# Fitting a nanobody to a RovC-like domain

Our target was the T6SS transcription factor RovC-like DNA binding domain-containing protein from Alphaproteobacteria.

Target sequence: MADQIAEDFADVPPKNDFVTDYDRQHLKLYARLLDAEADGAPLAEIVKVLFGIDAENEPERAQRLHAGHLGRARWMTENGYRSLIAG

Starting nanobody: EVQLVESGGGVVQPGRSLRLSCAASGFTFSRYAMHWVRQAPGKGLEWIGNIKSDGKTKYNPSLKSLVTISRDDSTNTLYLQMNSLRAEDTAIYYCARLFFGYDDSSDDWGLHLSWGKGTLVTVSS

Every structure and binding effect you will meet here was predicted by computation, not measured.

## 1. R31->Y + F100->V

With R31->Y + F100->V, the predicted grip was about as tight as that of the starting design, our template for comparison. In the binder's CDR1 loop, tyrosine rested against target A38, as arginine had. In CDR3, F100 had spanned target L27, Y30, A31, L34, A73, M76 and T77, whereas the smaller valine reached only L27, A31 and L34. The contacts did not explain why that shrinkage was tolerated. The template stayed.

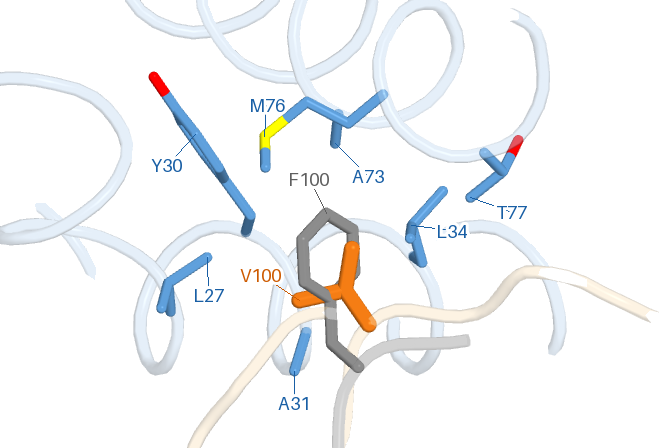
F100->V, with the old side chain gray, the new one orange, and target residues including L27, A31 and L34 blue. The close-ups each come from a single predicted structure, whose polar contacts are dashed; the description keeps to bonds found in a majority of the models.

## 2. L98->I

With L98->I in place, the target was predicted to be engaged less well than by the template. This CDR3 leucine had nestled against target T77, G80, Y81 and L84. Isoleucine is equally large but branches nearer the backbone, so shape may have mattered, although the variant could not be placed reliably. Leucine was retained.

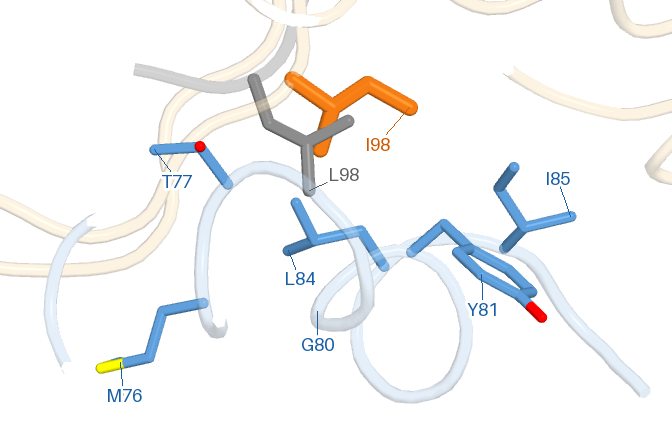
L98->I overlaid on the template's pose, near target T77, G80, Y81 and L84.

## 3. H35->I

After H35->I, the binder showed a large loss in computed affinity. Its CDR1 histidine had hydrogen-bonded to the backbone of target T77 and leaned on E78. An isoleucine side chain cannot make that bond, a plausible cost, though there was no trustworthy pose to inspect. The mutation was dropped.

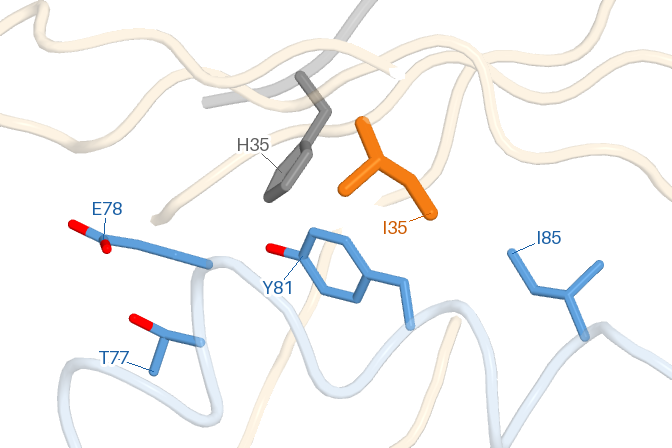
H35->I beside target T77, E78 and Y81.

## 4. H35->E

H35->E made the modelled binder far less sticky toward the target. Its placement was uncertain, so we can only infer why: charged glutamate cannot donate a hydrogen bond to a backbone carbonyl, and it might repel target E78. The template kept histidine.

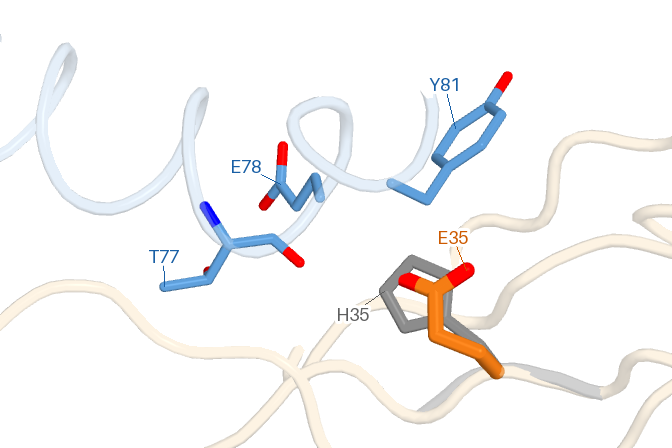
H35->E overlaid on the template's pose, near target T77, E78 and Y81.

## 5. L111->F

The L111->F variant's predicted grip was tighter than before. In CDR3, leucine had lain against target M76, G80 and L84. Phenylalanine preserved those contacts and also reached L27, so the larger ring probably covered this nonpolar surface more fully. This variant became the template.

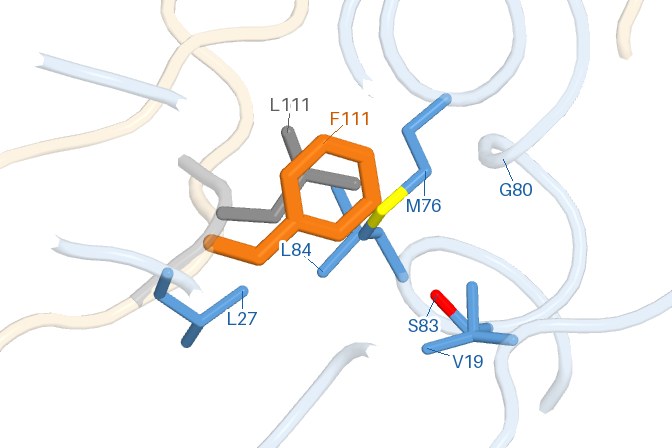
L111->F among target L27, M76, G80 and L84.

## 6. L98->I

With L98->I on the new template, predicted engagement was far worse. Leucine had still been touching target T77, G80, Y81 and L84, and the isoleucine variant again had no dependable pose. Having F111 in the binder evidently did not rescue the swap, and it was discarded.

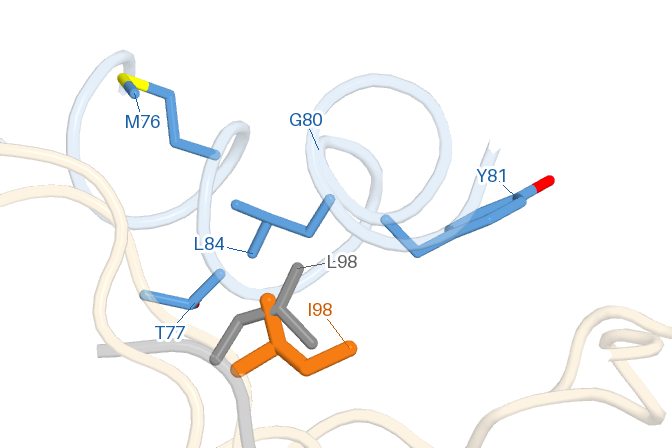
L98->I superimposed on the template's pose, with target G80, Y81 and L84.

## 7. L98->K + F111->V

After L98->K + F111->V, computed affinity fell sharply. Both original CDR3 residues had covered target G80 and L84. Lysine brought a charge to that nonpolar area, while valine removed the ring that had reached target L27. Either could have hurt, and no reliable pose emerged to guide us. Neither was kept.

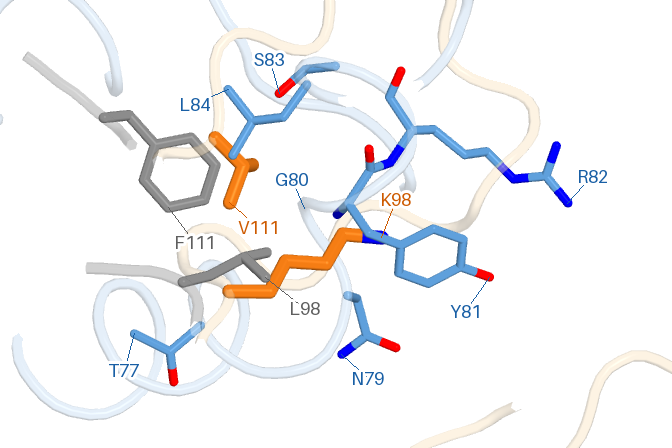
L98->K + F111->V overlaid on the template's pose, near target G80, Y81 and L84.

## 8. R31->K + L98->I + F99->T + H112->K

Together, R31->K + L98->I + F99->T + H112->K made the binder stickier in the prediction, and all were carried forward. In CDR1, lysine still met target A38 but avoided arginine's closeness to the like-charged target R74. In CDR3, I98 held target G80, Y81 and L84 while giving up T77. Binder T99 grazed that threonine, where F99 had made no steady contact, and K112 lost histidine's faint touch on target L84.

Elsewhere, binder V37 met target I85, and binder K52 formed a salt bridge with target E78. On the debit side, binder K58 approached the positive target R82, F100 left target A73, and F111 left target L27. Notice that L98->I had been unfavorable alone. Perhaps its smaller new neighbor let the loop accommodate it, but no single mutation could be credited.

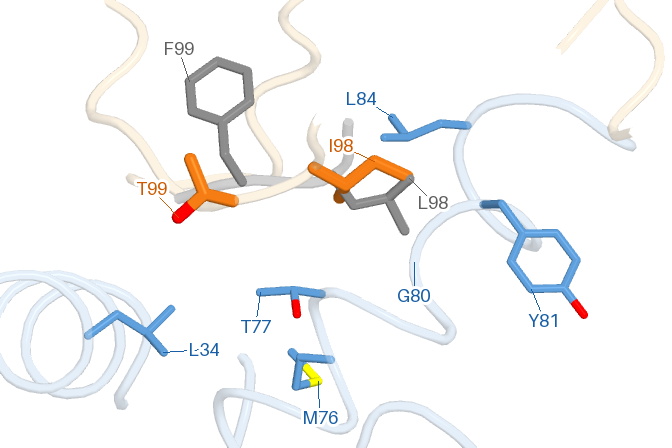
L98->I + F99->T beside target T77, G80, Y81 and L84.

## 9. K31->R + F100->Y

With K31->R + F100->Y, the modelled binder engaged the target worse than the template did. Arginine kept target A38 and added a salt bridge and a backbone hydrogen bond with E37. Tyrosine kept phenylalanine's partners and bonded to the backbone of target A73, while binder F111 lost target S83. These mostly richer contacts did not explain the result, though burying polar groups can cost more than their bonds repay. The template stood.

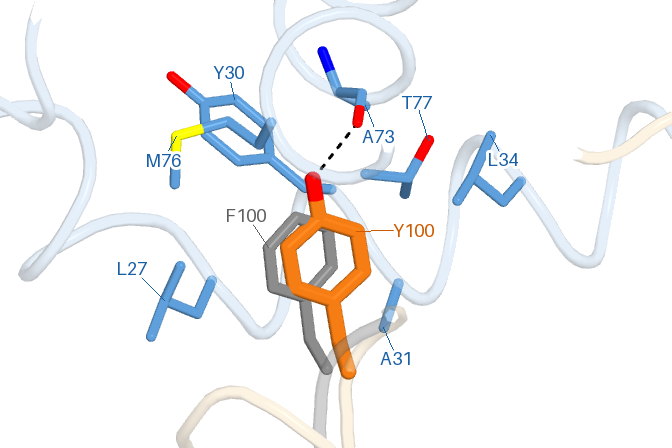
F100->Y among target Y30, L34, A73 and T77.

## 10. S53->V + G110->K

After S53->V + G110->K, the binder gained predicted affinity and became the template. In CDR2, valine brushed target R74, where serine had lacked a steady partner. In CDR3, lysine only grazed target L27, as glycine had. Binder K58 moved its hydrogen bond from target N79 to Y81, and binder K52 lost its salt bridge. Replacing glycine might have steadied the loop, but the contacts offered no clear cause.

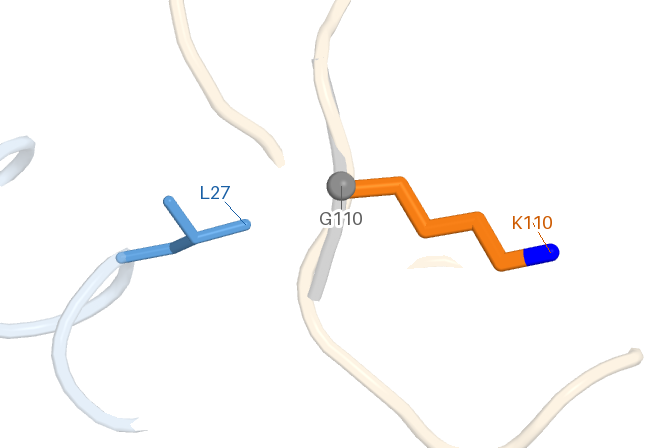
G110->K next to target L27.

## 11. W109->P + F111->L

The W109->P + F111->L variant's computed grip was far looser. In CDR3, tryptophan had covered target L27, K28 and A31, and proline let go of A31. Leucine held target M76 and L84 but surrendered V19, G80 and S83. Contacts shifted elsewhere too, but losing both aromatic surfaces seemed the likeliest cause. The pair was rejected.

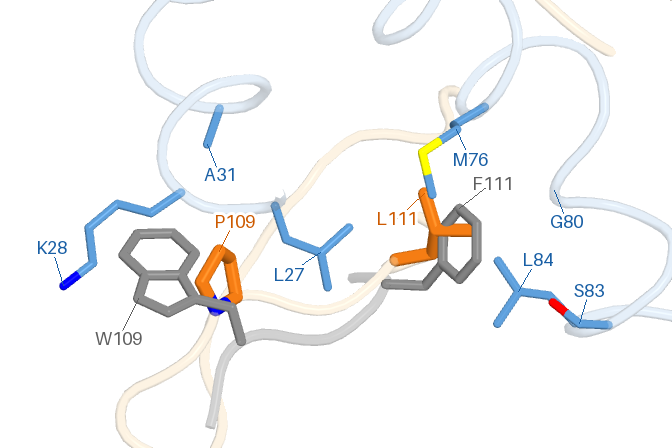
W109->P + F111->L facing target L27, A31, M76 and L84.

## 12. N50->H

With N50->H, the target was predicted to be engaged about as well as by the template. In CDR2, both side chains hydrogen-bonded to the backbone of target E78. Histidine also pressed against that residue, apparently to little benefit, and asparagine stayed.

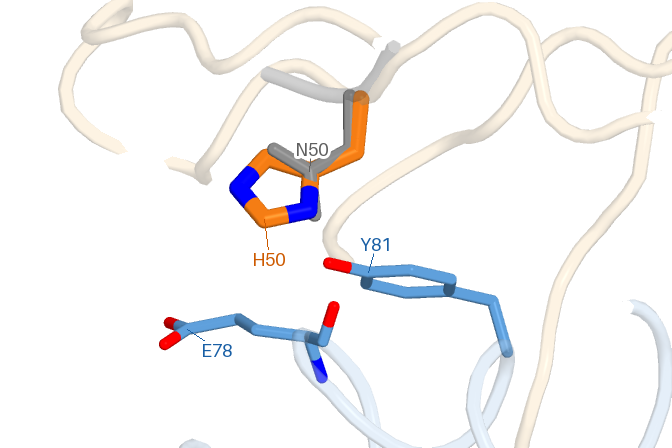
N50->H beside target E78 and Y81.

## 13. Y32->F + I98->N

After Y32->F + I98->N, expected affinity dropped steeply. The CDR1 ring lay against target L34 and A38 with or without its hydroxyl. Asparagine, however, only skimmed the area around target G80, Y81 and L84 where isoleucine had sat, and binder V37, K58 and F111 also lost contacts. That made polarity at position 98 the stronger suspect, though it was not isolated. Both mutations were dropped.

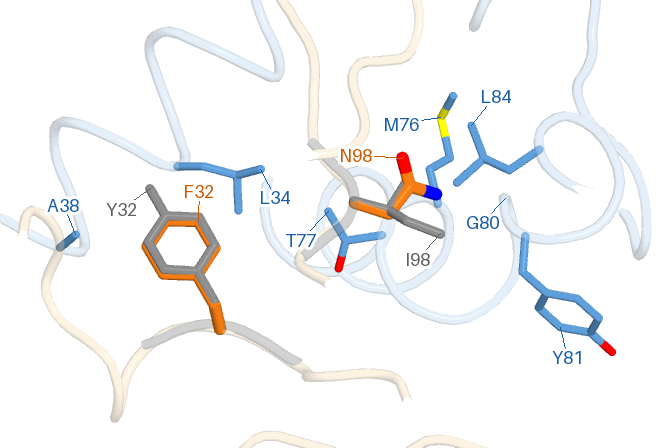
Y32->F + I98->N with target L34, A38, Y81 and L84.

## 14. V53->W + F100->V

V53->W + F100->V left the modelled binder much less sticky. Tryptophan made fuller contact with target R74, but valine at 100 retained only target L27 and A31, abandoning Y30, L34, M76 and T77. Binder Y32, V37 and K58 lost contacts too. Recall that F100->V was tolerated in step 1, so the bulky tryptophan or the changed background may have contributed. The template was unchanged.

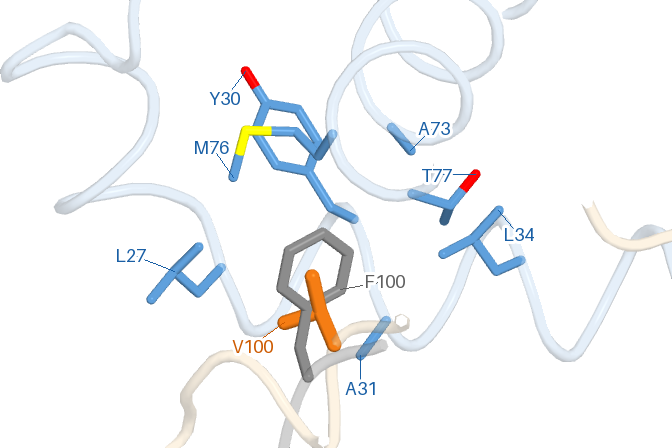
F100->V among target L27, Y30, A31 and L34.

## 15. W109->V

The W109->V variant's predicted grip was much weaker. Valine touched target L27 but fell short of K28 and A31, and binder F111 lost target V19. New contacts, including a salt bridge from binder K31 to target E37, did not compensate. This lone mutation suggested that tryptophan's breadth mattered, and W109 remained.

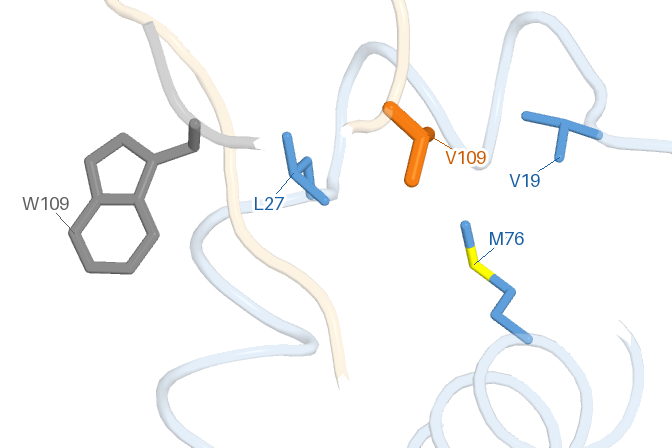
W109->V near target V19, L27 and M76, with the old binder laid onto the new pose.

## 16. V53->I + F100->R

With V53->I + F100->R, computed engagement was far poorer. Binder V53 had merely brushed target R74, whereas F100 had occupied the largely hydrophobic patch around target L27, L34 and M76. A charge probably suited that patch badly, though the variant could not be positioned with confidence. Neither mutation survived.

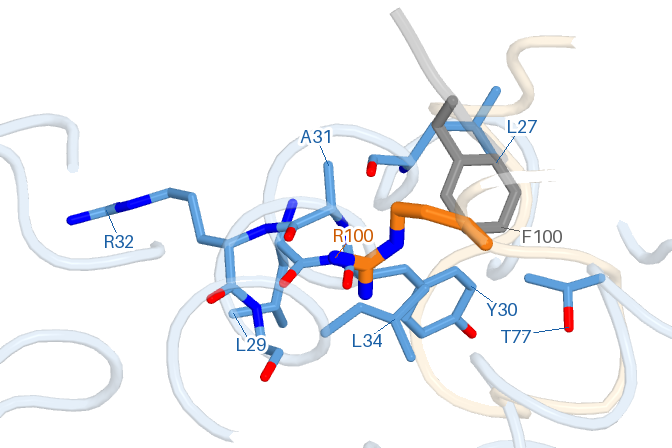
F100->R overlaid on the template's pose, near target L27, Y30, A31 and L34.

## 17. H35->W

After H35->W, the binder showed a heavy loss in predicted affinity. Yet tryptophan preserved the hydrogen bond to the target T77 backbone and the contacts with E78 and Y81. The losses lay elsewhere: binder V37 left target I85, I98 left target G80, and K58 traded target Y81 for N79. The larger ring may have nudged the interface out of register. Histidine stayed.

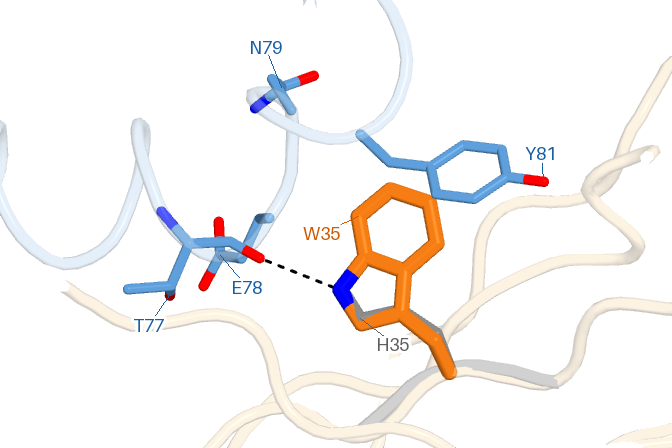
H35->W beside target T77, E78, N79 and Y81.

## 18. W109->D

W109->D rendered the binder far less sticky in the prediction. Aspartate scarcely reached target L27 and gave up K28 and A31, forming no salt bridge with that lysine. Binder Y102 took up contact with both vacated residues, but apparently could not replace the broad tryptophan ring. The mutation was discarded.

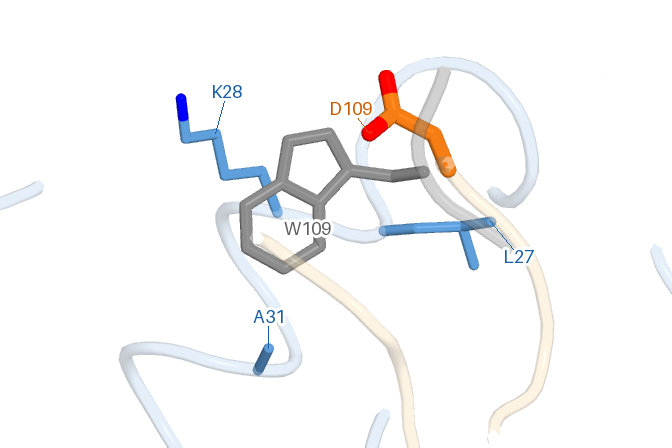
W109->D facing target L27, K28 and A31.

## 19. T28->S + F100->T + F111->L + L113->Q

With T28->S + F100->T + F111->L + L113->Q, the predicted grip was far looser. In CDR1, T28 had bonded to the backbone of target A38. In CDR3, L113 had grazed target L84, and both phenylalanines had made broad contacts that included target M76. Losing those rings was a plausible cause, but with no reliable pose the blame could not be divided. The template held.

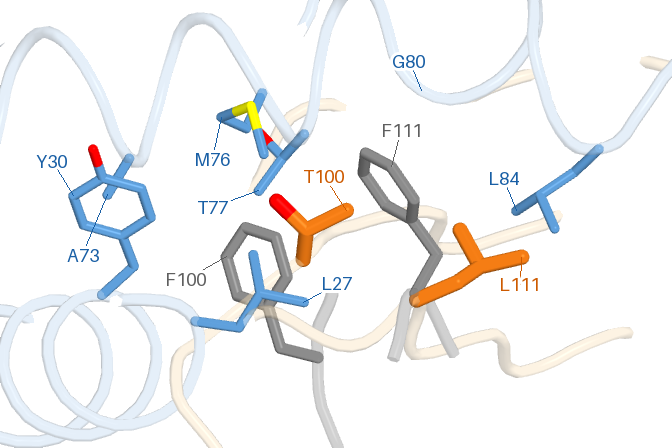
F100->T + F111->L overlaid on the template's pose, near target L27, M76 and L84.

## What this target asked of a binder

The best design was the template from step 10, predicted to bind far better than the start. It carried R31->K + S53->V + L98->I + F99->T + G110->K + L111->F + H112->K.

Final sequence: EVQLVESGGGVVQPGRSLRLSCAASGFTFSKYAMHWVRQAPGKGLEWIGNIKVDGKTKYNPSLKSLVTISRDDSTNTLYLQMNSLRAEDTAIYYCARITFGYDDSSDDWKFKLSWGKGTLVTVSS

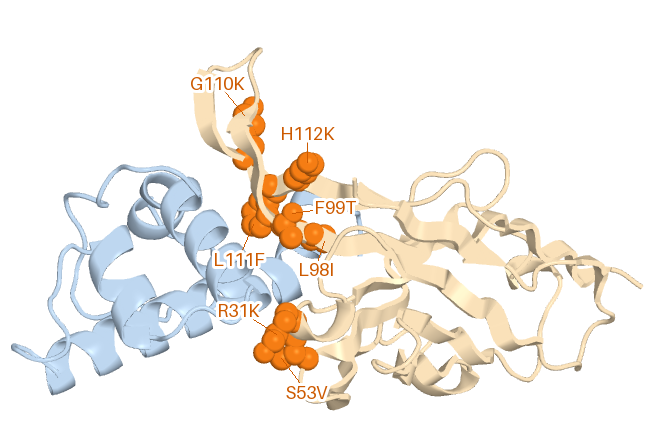
The final complex, with the target pale blue, the binder pale orange, and side chains that differ from the start as orange spheres.

So what should you take away? The predictions favored broad hydrophobic coverage of the target's helices by CDR3. Binder W109 lay over target L27, K28 and A31, and binder F111 over target V19, M76, G80, S83 and L84. Binder F100 bridged the helices bearing target L34 and M76, although valine was once tolerated there. Position 98 suited an aliphatic side chain against target Y81 and L84, with isoleucine favored only alongside other mutations.

Around that core, the predictions preferred histidine at binder position 35, probably for combining a backbone hydrogen bond with modest size, while position 50 accepted asparagine or histidine. Binder T28, K31 and Y32 gathered around target A38, and framework V37 and W47 covered target I85.

The predictions generally disfavored variants that shrank the CDR3 aromatics, enlarged H35, or put polar or charged groups at binder positions 98, 100 or 109. They favored preserving that hydrophobic fit over collecting extra hydrogen bonds and salt bridges.